Designing an antibody Fv against a Lactococcus ubiquitin-like domain-containing protein

The target is a ubiquitin-like domain-containing protein from Lactococcus, or one domain of it: MFEITLVMQNDEMDIVIPKKVTFGRLRSLLRSLFLEHGNALPENILLKIQGKTVRLQDSDWLSDFGIGNGEKIEIVIGEGGES

The starting Fv, with each chain numbered sequentially, is: VH: EVQLVESGGGLVQPGGSLRLSCAASGFMFSFVAMNWVRQAPGKGLEWVGEIRTKAKSYTTHYAESVKGRFTISRDDSKNSLYLQMNSLKTEDTAVYYCARGIIRIDYDGNVLNLIAPWGQGTTVTVSS VL: DIVMTQTPLSLSVTPGQPASISCKSSQSLLYNGEFDLLNWVLQKPGQSPQRLIYEASNRFSGVPDRFSGSGSGTDFTLKISRVEAEDVGVYYCMQSYSLPTFGQGTKLEIK

All structures and outcomes here come from a predictive model, not from measurement, and real binding may differ.

What is expected of heavy Y107H with heavy L114W? Both sit in CDR-H3, where Y107 rests on target P18 and L114 grazes target V16. Binding is predicted to be weaker, so the starting design remains the incumbent. The mutant cannot be placed reliably on the target, and neither change can be blamed alone.

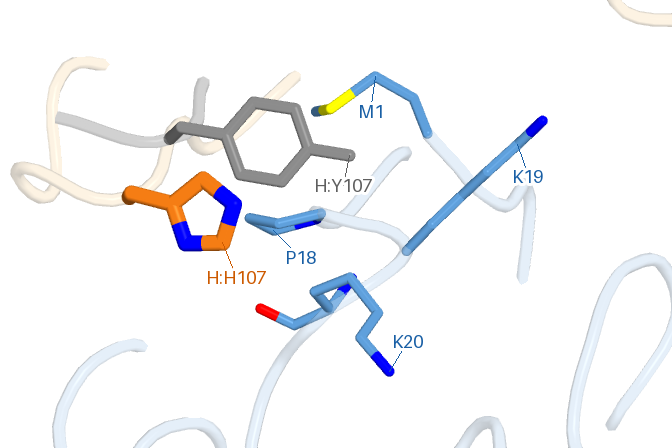
Heavy Y107H is shown by target M1, P18, K19 and K20, with the old side chain gray, the new one orange and the target blue. In every panel, a dashed line is a polar contact in that particular model; the description keeps to bonds found in a majority of the models.

How does heavy G109Y, at a CDR-H3 glycine that skims target R25 and L29, affect the favourability of binding? It is predicted to go down. No dependable bound structure emerges. The loop may need glycine's backbone freedom, or may lack room for a ring.

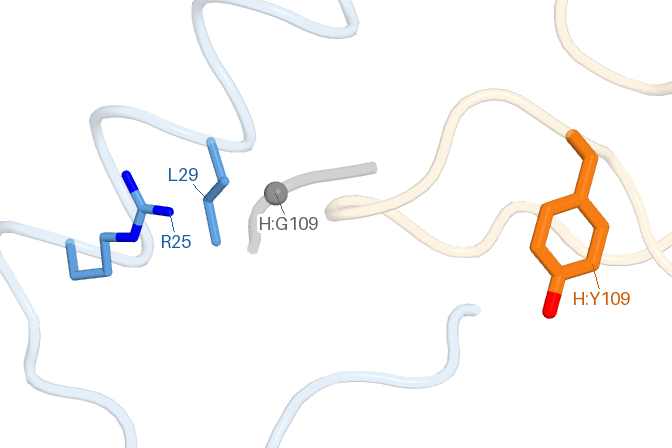
Heavy G109Y is laid onto the earlier design's pose, beside target R25 and L29.

Is heavy R104G worth making, given that this CDR-H3 arginine lies against target M1 and V16? Not for binding, where no real difference is expected. Glycine only brushes target V16, and heavy I102 loses contact with target I15. The arginine's packing apparently adds little overall, and the incumbent stays.

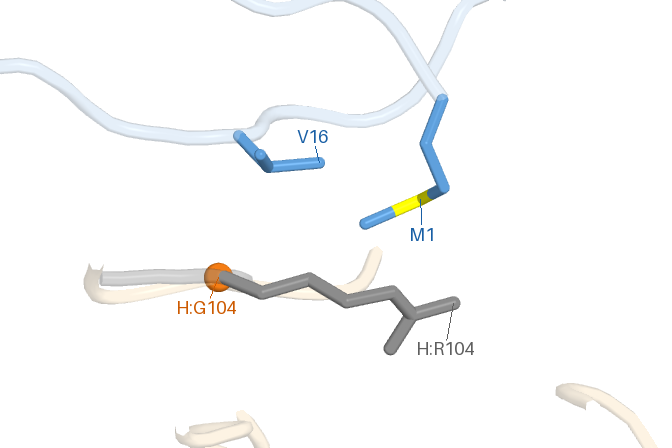
Heavy R104G is shown with target M1 and V16.

How should light F35M with light E55R compare with the incumbent? The original residues, in CDR-L1 and CDR-L2, both press against target M1. Predicted binding is impaired, and the mutant's placement is too uncertain to read contacts from. Either losing an aromatic face beside the methionine or reversing a charge could be responsible.

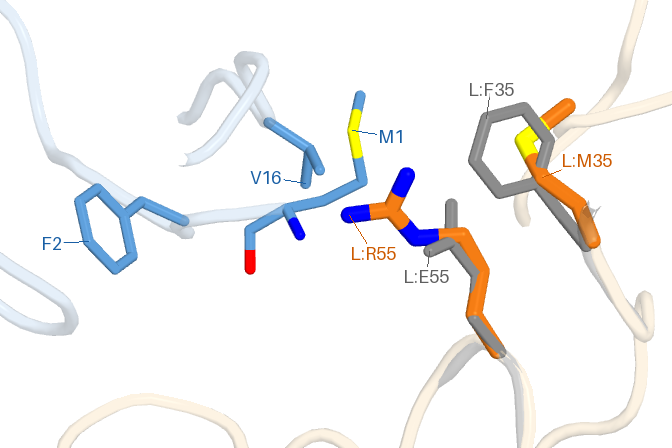
Light E55R and F35M are overlaid on the earlier design's pose, near target M1, F2 and V16.

What do heavy F31K and light S61N do to the favourability of binding? F31 in CDR-H1 nestles among target M13, F34 and H37, while the backbone of S61 in CDR-L2 hydrogen-bonds to target E3. Computed favourability falls, with no trustworthy pose. A charged lysine seems a poor match for that largely nonpolar patch, though the asparagine may contribute.

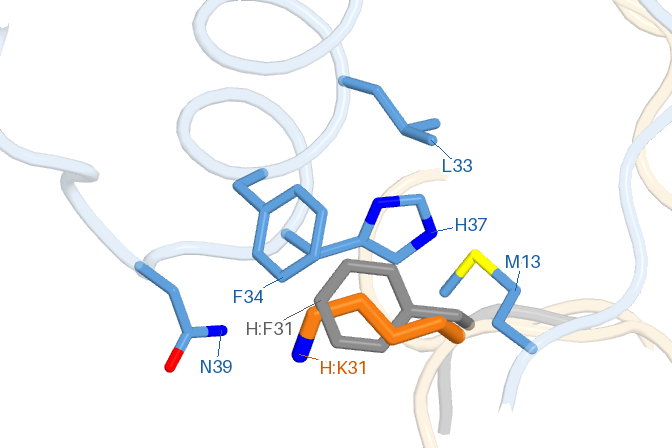
Heavy F31K is shown with target M13, L33, F34, H37 and N39.

Is it worth pairing heavy I103P with light S96T? I103 in CDR-H3 touches target M13, I15 and L33 and makes backbone hydrogen bonds with target D14 and V16. S96 in CDR-L3 has no lasting target contact. Probably, yes: a gain is predicted, and this mutant becomes the incumbent.

Proline keeps the contact with target I15 and the bond to V16 but, having no amide hydrogen, gives up the bond to D14. Heavy Y107 now reaches target V21, while light R51 loses its salt bridge to target D14 and light F60 its packing on target E3. Proline may hold the loop in a shape ready to bind, outweighing the lost contacts. Light T96 makes no steady contact but could help indirectly.

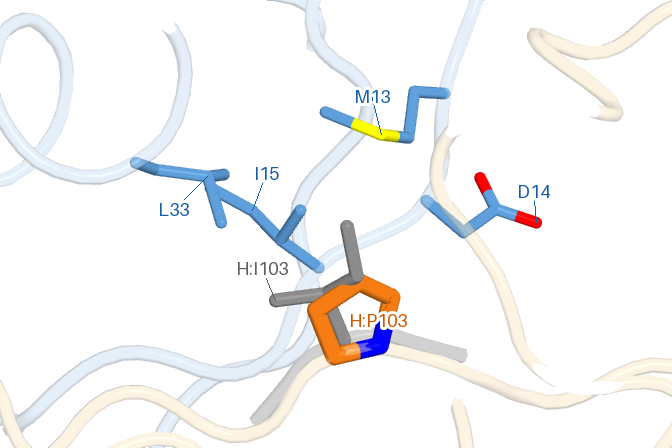
Heavy I103P is shown with target M13, D14, I15 and L33.

What is the expected outcome of heavy N113Q, at a CDR-H3 position with no regular target contact? Predicted binding improves, and the change is carried forward. Glutamine does not engage the target either, so contacts do not explain the gain.

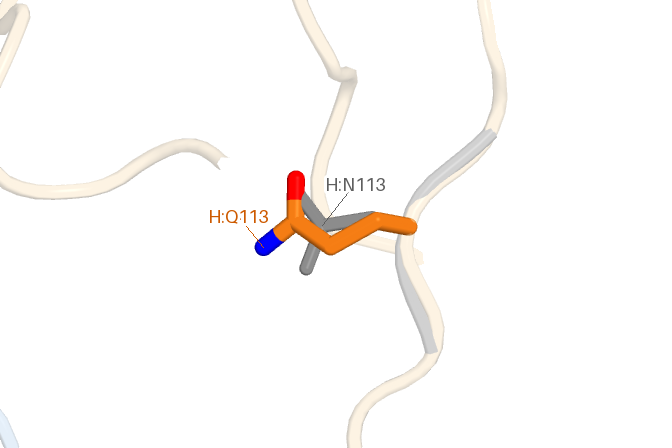
Heavy N113Q is shown with no target residue close enough to draw.

How does binding respond to heavy S30T with heavy F31S? In CDR-H1, S30 just reaches target H37, and F31 covers target M13, F34 and H37. Its predicted favourability drops sharply. T30 remains marginal, while S31 touches target H37 and bonds to it through the backbone but leaves M13 and F34. Heavy V111 picks up target L33. Losing the ring's hydrophobic packing is the likeliest cause, consistent with the F31K mutant, although neither change is tested alone.

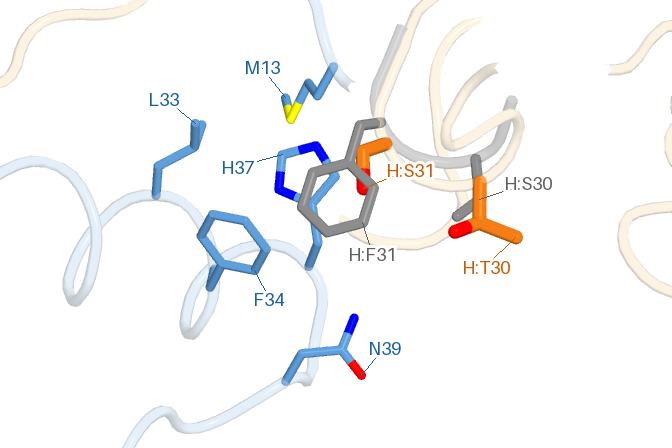
Heavy F31S and S30T are shown with target M13, L33, F34 and H37.

Would light E55V with light R59Q pay off? These CDR-L2 residues lightly touch target M1 and N69, respectively. Probably not, as binding is predicted to fall. Valine has no stable contact, the Q59 backbone hydrogen-bonds to target N69, and heavy T53 gains a hydrogen bond to target H37. These contacts offer no clear reason for the loss.

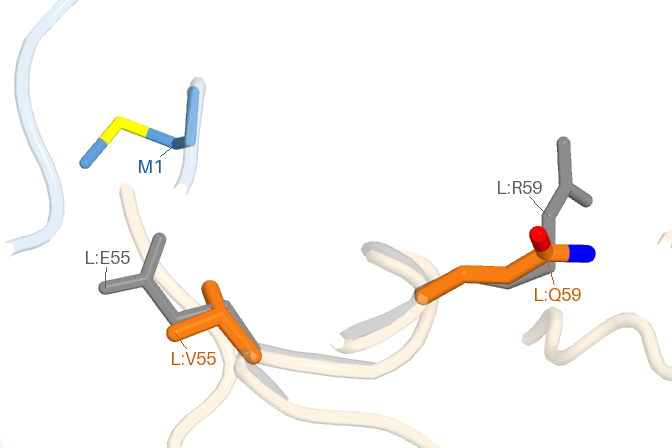
Light R59Q and E55V are shown with target M1.

How are heavy P103I and heavy Y107E expected to fare together? P103 meets target I15 and bonds to the V16 backbone, while Y107 lies on target V21 and R25, its backbone bonding to R25. Modelled binding is weaker than the incumbent's. The restored isoleucine adds target L33, and glutamate shifts to target P18 while keeping the backbone bond. However, heavy I105 loses target L33 and heavy L114 loses target V16. A looser loop, the missing tyrosine ring or both may be the cause.

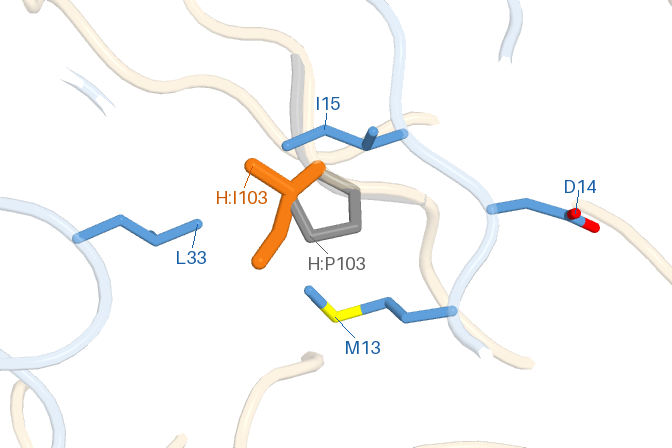
Heavy P103I is shown with target M13, D14, I15 and L33.

How is the favourability of binding affected by heavy I102V, which trims a CDR-H3 side chain lying on target D14 and I15? It is essentially unaffected in the prediction, so the incumbent stays. Valine keeps the same partners, suggesting that isoleucine's extra carbon is dispensable.

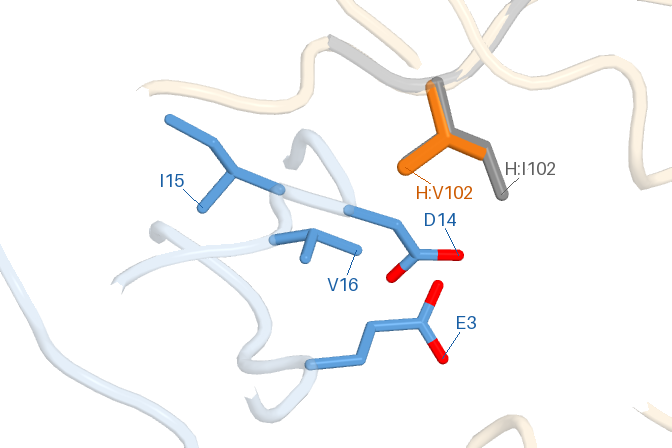
Heavy I102V is shown with target E3, D14, I15 and V16.

Are heavy A33S in CDR-H1 and heavy L112R in CDR-H3 worthwhile, when neither original residue consistently meets the target? Probably, since stronger binding is predicted, and both join the incumbent. The new residues also lack steady contacts, though light S61 gains a hydrogen bond to the backbone of target G70. An indirect effect on loop shape, or arginine's attraction to an acidic target, is possible, but the credit cannot be divided.

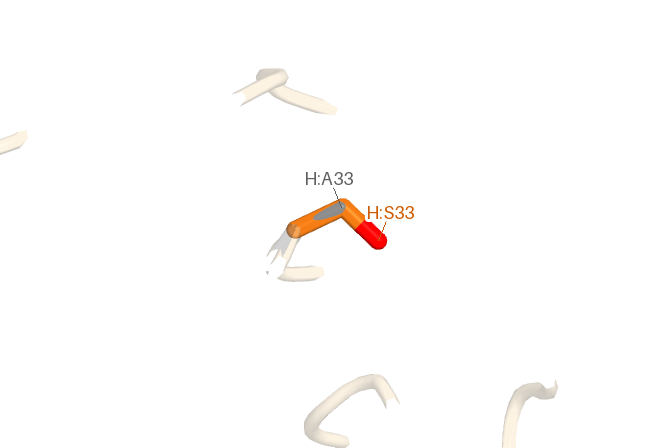
Heavy A33S is shown with no target residue within drawing range.

What should come of heavy I102V with light S98G? I102 still sits against target D14 and I15, and S98 in CDR-L3 has no settled target partner. Predicted binding is comparable to the incumbent's, and neither change is kept. Valine again preserves the packing, and glycine adds no contact, which plausibly explains the tie.

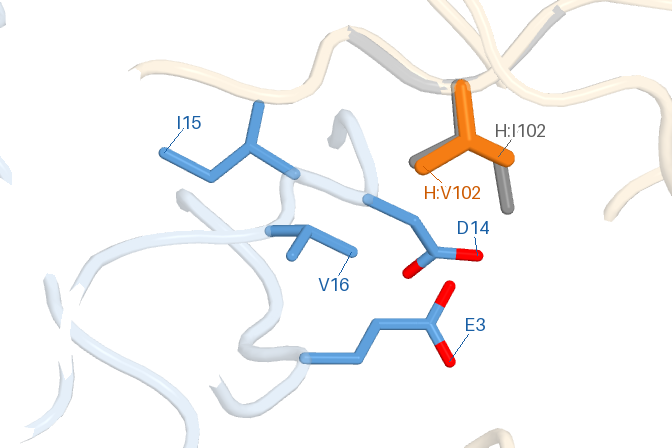
Heavy I102V appears beside target E3, D14, I15 and V16.

Which way does binding move with heavy I105F and light F60R? I105 in CDR-H3 pairs with the backbone of target V16 and leans on target L29 and L33, while F60 in CDR-L2 grazes target E3 and N69. It is computed to become far less favourable. Yet F105 retains the old contacts and adds target I15, and R60 forms a salt bridge with target E3. Among other shifts, heavy K56 gains a salt bridge to target E36 and light R59 loses its bond to target N69. The contacts hardly explain so large a fall; crowding by the new ring or loss of structural support from light F60 might.

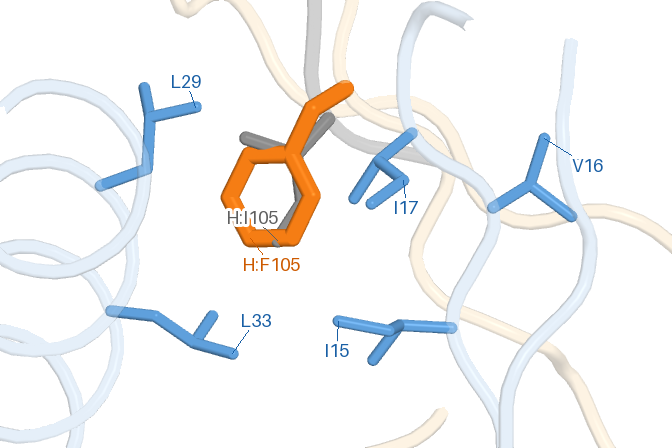
Heavy I105F is shown with target I15, V16, I17, L29 and L33.

Is there anything to gain from light Y54R, at a framework tyrosine resting on target V16? Probably not, because binding is predicted to weaken. Arginine still touches target V16 and hydrogen-bonds to the M1 backbone, and heavy A55 and K56 gain contacts with target H37 and E36. But light R59 loses its bond to target N69, and light S61 loses its packing on target E3 and its bond to G70. The tyrosine may help seat neighbouring CDR-L2 in a way flexible arginine cannot.

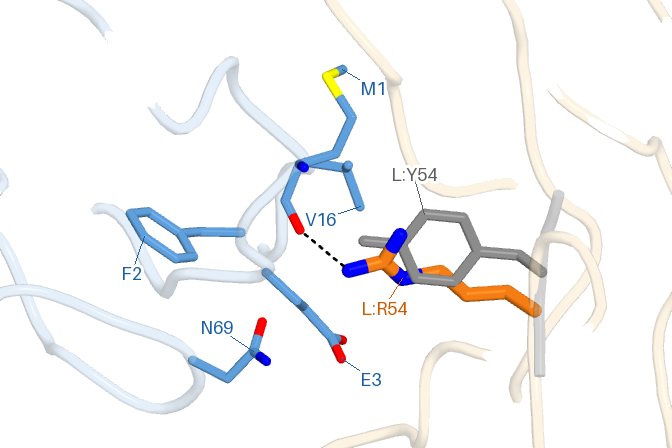
Light Y54R is shown with target M1, F2, E3, V16 and N69.

What is the outlook for heavy G26F with heavy L114F? G26 in CDR-H1 skims target E12, and L114 sits on target V16. Binding is predicted to be greatly impaired. F26 makes a backbone bond with target E12, and F114 stays on target V16. Elsewhere, light R51 regains target D14, among other gains, but heavy F31 loses target L33 and light S61 loosens from target E3 and G70. The added bulk may shift the whole interface. The L114W mutant also fares poorly, but neither isolates that position.

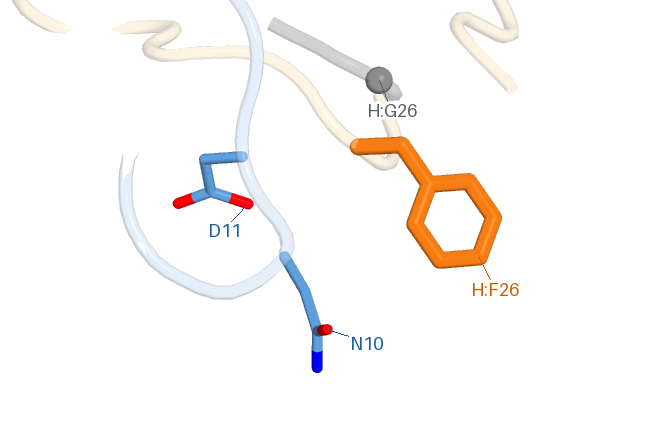
Heavy G26F is shown with target N10 and D11.

How favourable is binding after heavy I105L with light F60Y? I105 contacts target L29, L33 and the V16 backbone, while F60 only brushes target E3 and N69. It is predicted to be about as favourable as before, and the incumbent stays. Both replacements reproduce the old contacts, so these positions seem to accept similar size and chemistry.

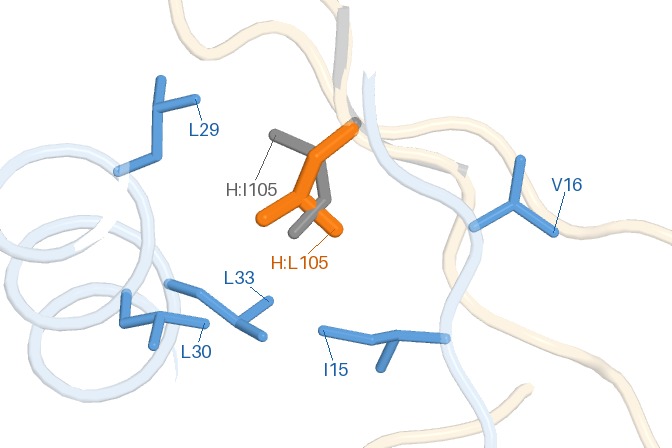
Heavy I105L is shown with target I15, V16, L29, L30 and L33.

Is heavy Y107Q with light S61R worth it? Y107 lies along target V21 and R25, and S61 touches target E3 and N69, with hydrogen bonds to E3 and G70. Not for binding: little difference is expected, and neither change is kept. Glutamine moves to target P18, bonds to the K20 backbone and retains the backbone bond to R25. Arginine adds a hydrogen bond to target T5 and a salt bridge to D14, while light R59 loses target N69. The new polar contacts may merely offset those given up.

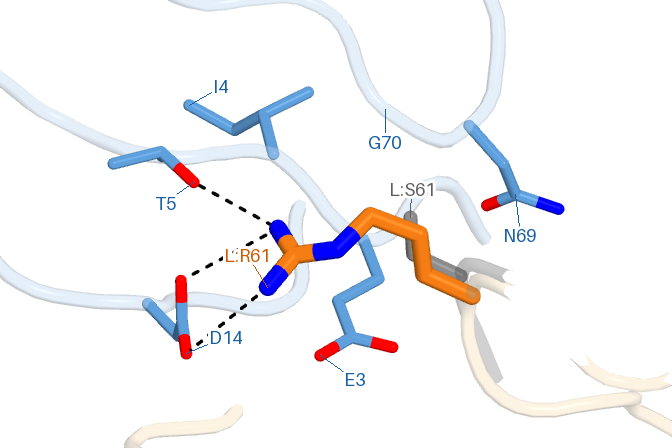
Light S61R is shown with target E3, T5, D14, N69 and G70.

The best design overall carries heavy A33S, I103P, L112R and N113Q with light S96T. It is predicted to bind far better than the start, with moderate confidence in its modelled interface. Its sequence is: VH: EVQLVESGGGLVQPGGSLRLSCAASGFMFSFVSMNWVRQAPGKGLEWVGEIRTKAKSYTTHYAESVKGRFTISRDDSKNSLYLQMNSLKTEDTAVYYCARGIPRIDYDGNVRQLIAPWGQGTTVTVSS VL: DIVMTQTPLSLSVTPGQPASISCKSSQSLLYNGEFDLLNWVLQKPGQSPQRLIYEASNRFSGVPDRFSGSGSGTDFTLKISRVEAEDVGVYYCMQTYSLPTFGQGTKLEIK

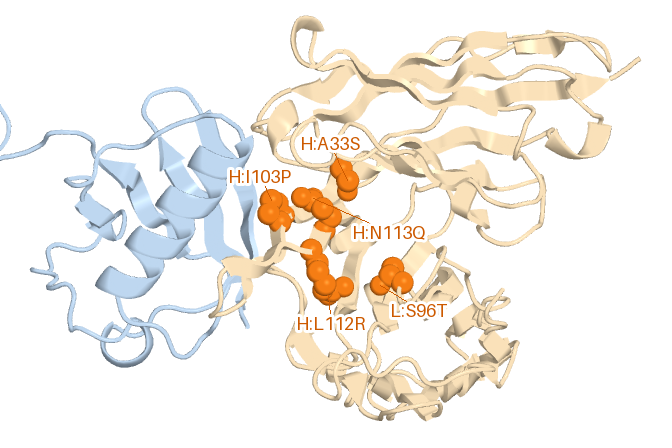
The final complex shows the target in pale blue, the binder in pale orange and side chains that differ from the start as orange spheres.

For this target, the predictions favour a CDR-H3 whose backbone pairs with target V16 through heavy 103 and 105. They lean toward proline at heavy 103, isoleucine or valine at heavy 102 against target D14 and I15, and isoleucine or leucine at heavy 105 against target L29 and L33. Hydrophobic heavy M28 and aromatic heavy F31 cover the patch around target M13 and F34, and tyrosine is preferred to arginine at light 54. Heavy R100 and light R51 supply positive charges for target D14 and E3, although these, like heavy M28, are untested. Heavy 104 tolerates glycine, and heavy 107 tolerates glutamine alongside light S61R.

The predictions disfavour tyrosine in place of heavy G109. On the weaker evidence of paired changes, they also discourage polar residues at heavy 31, aromatic bulk at heavy 26, 105 or 114, and replacing light E55. Extra hydrogen bonds and salt bridges do not reliably improve predicted binding, whereas a residue with no steady target contact, such as heavy Q113, can.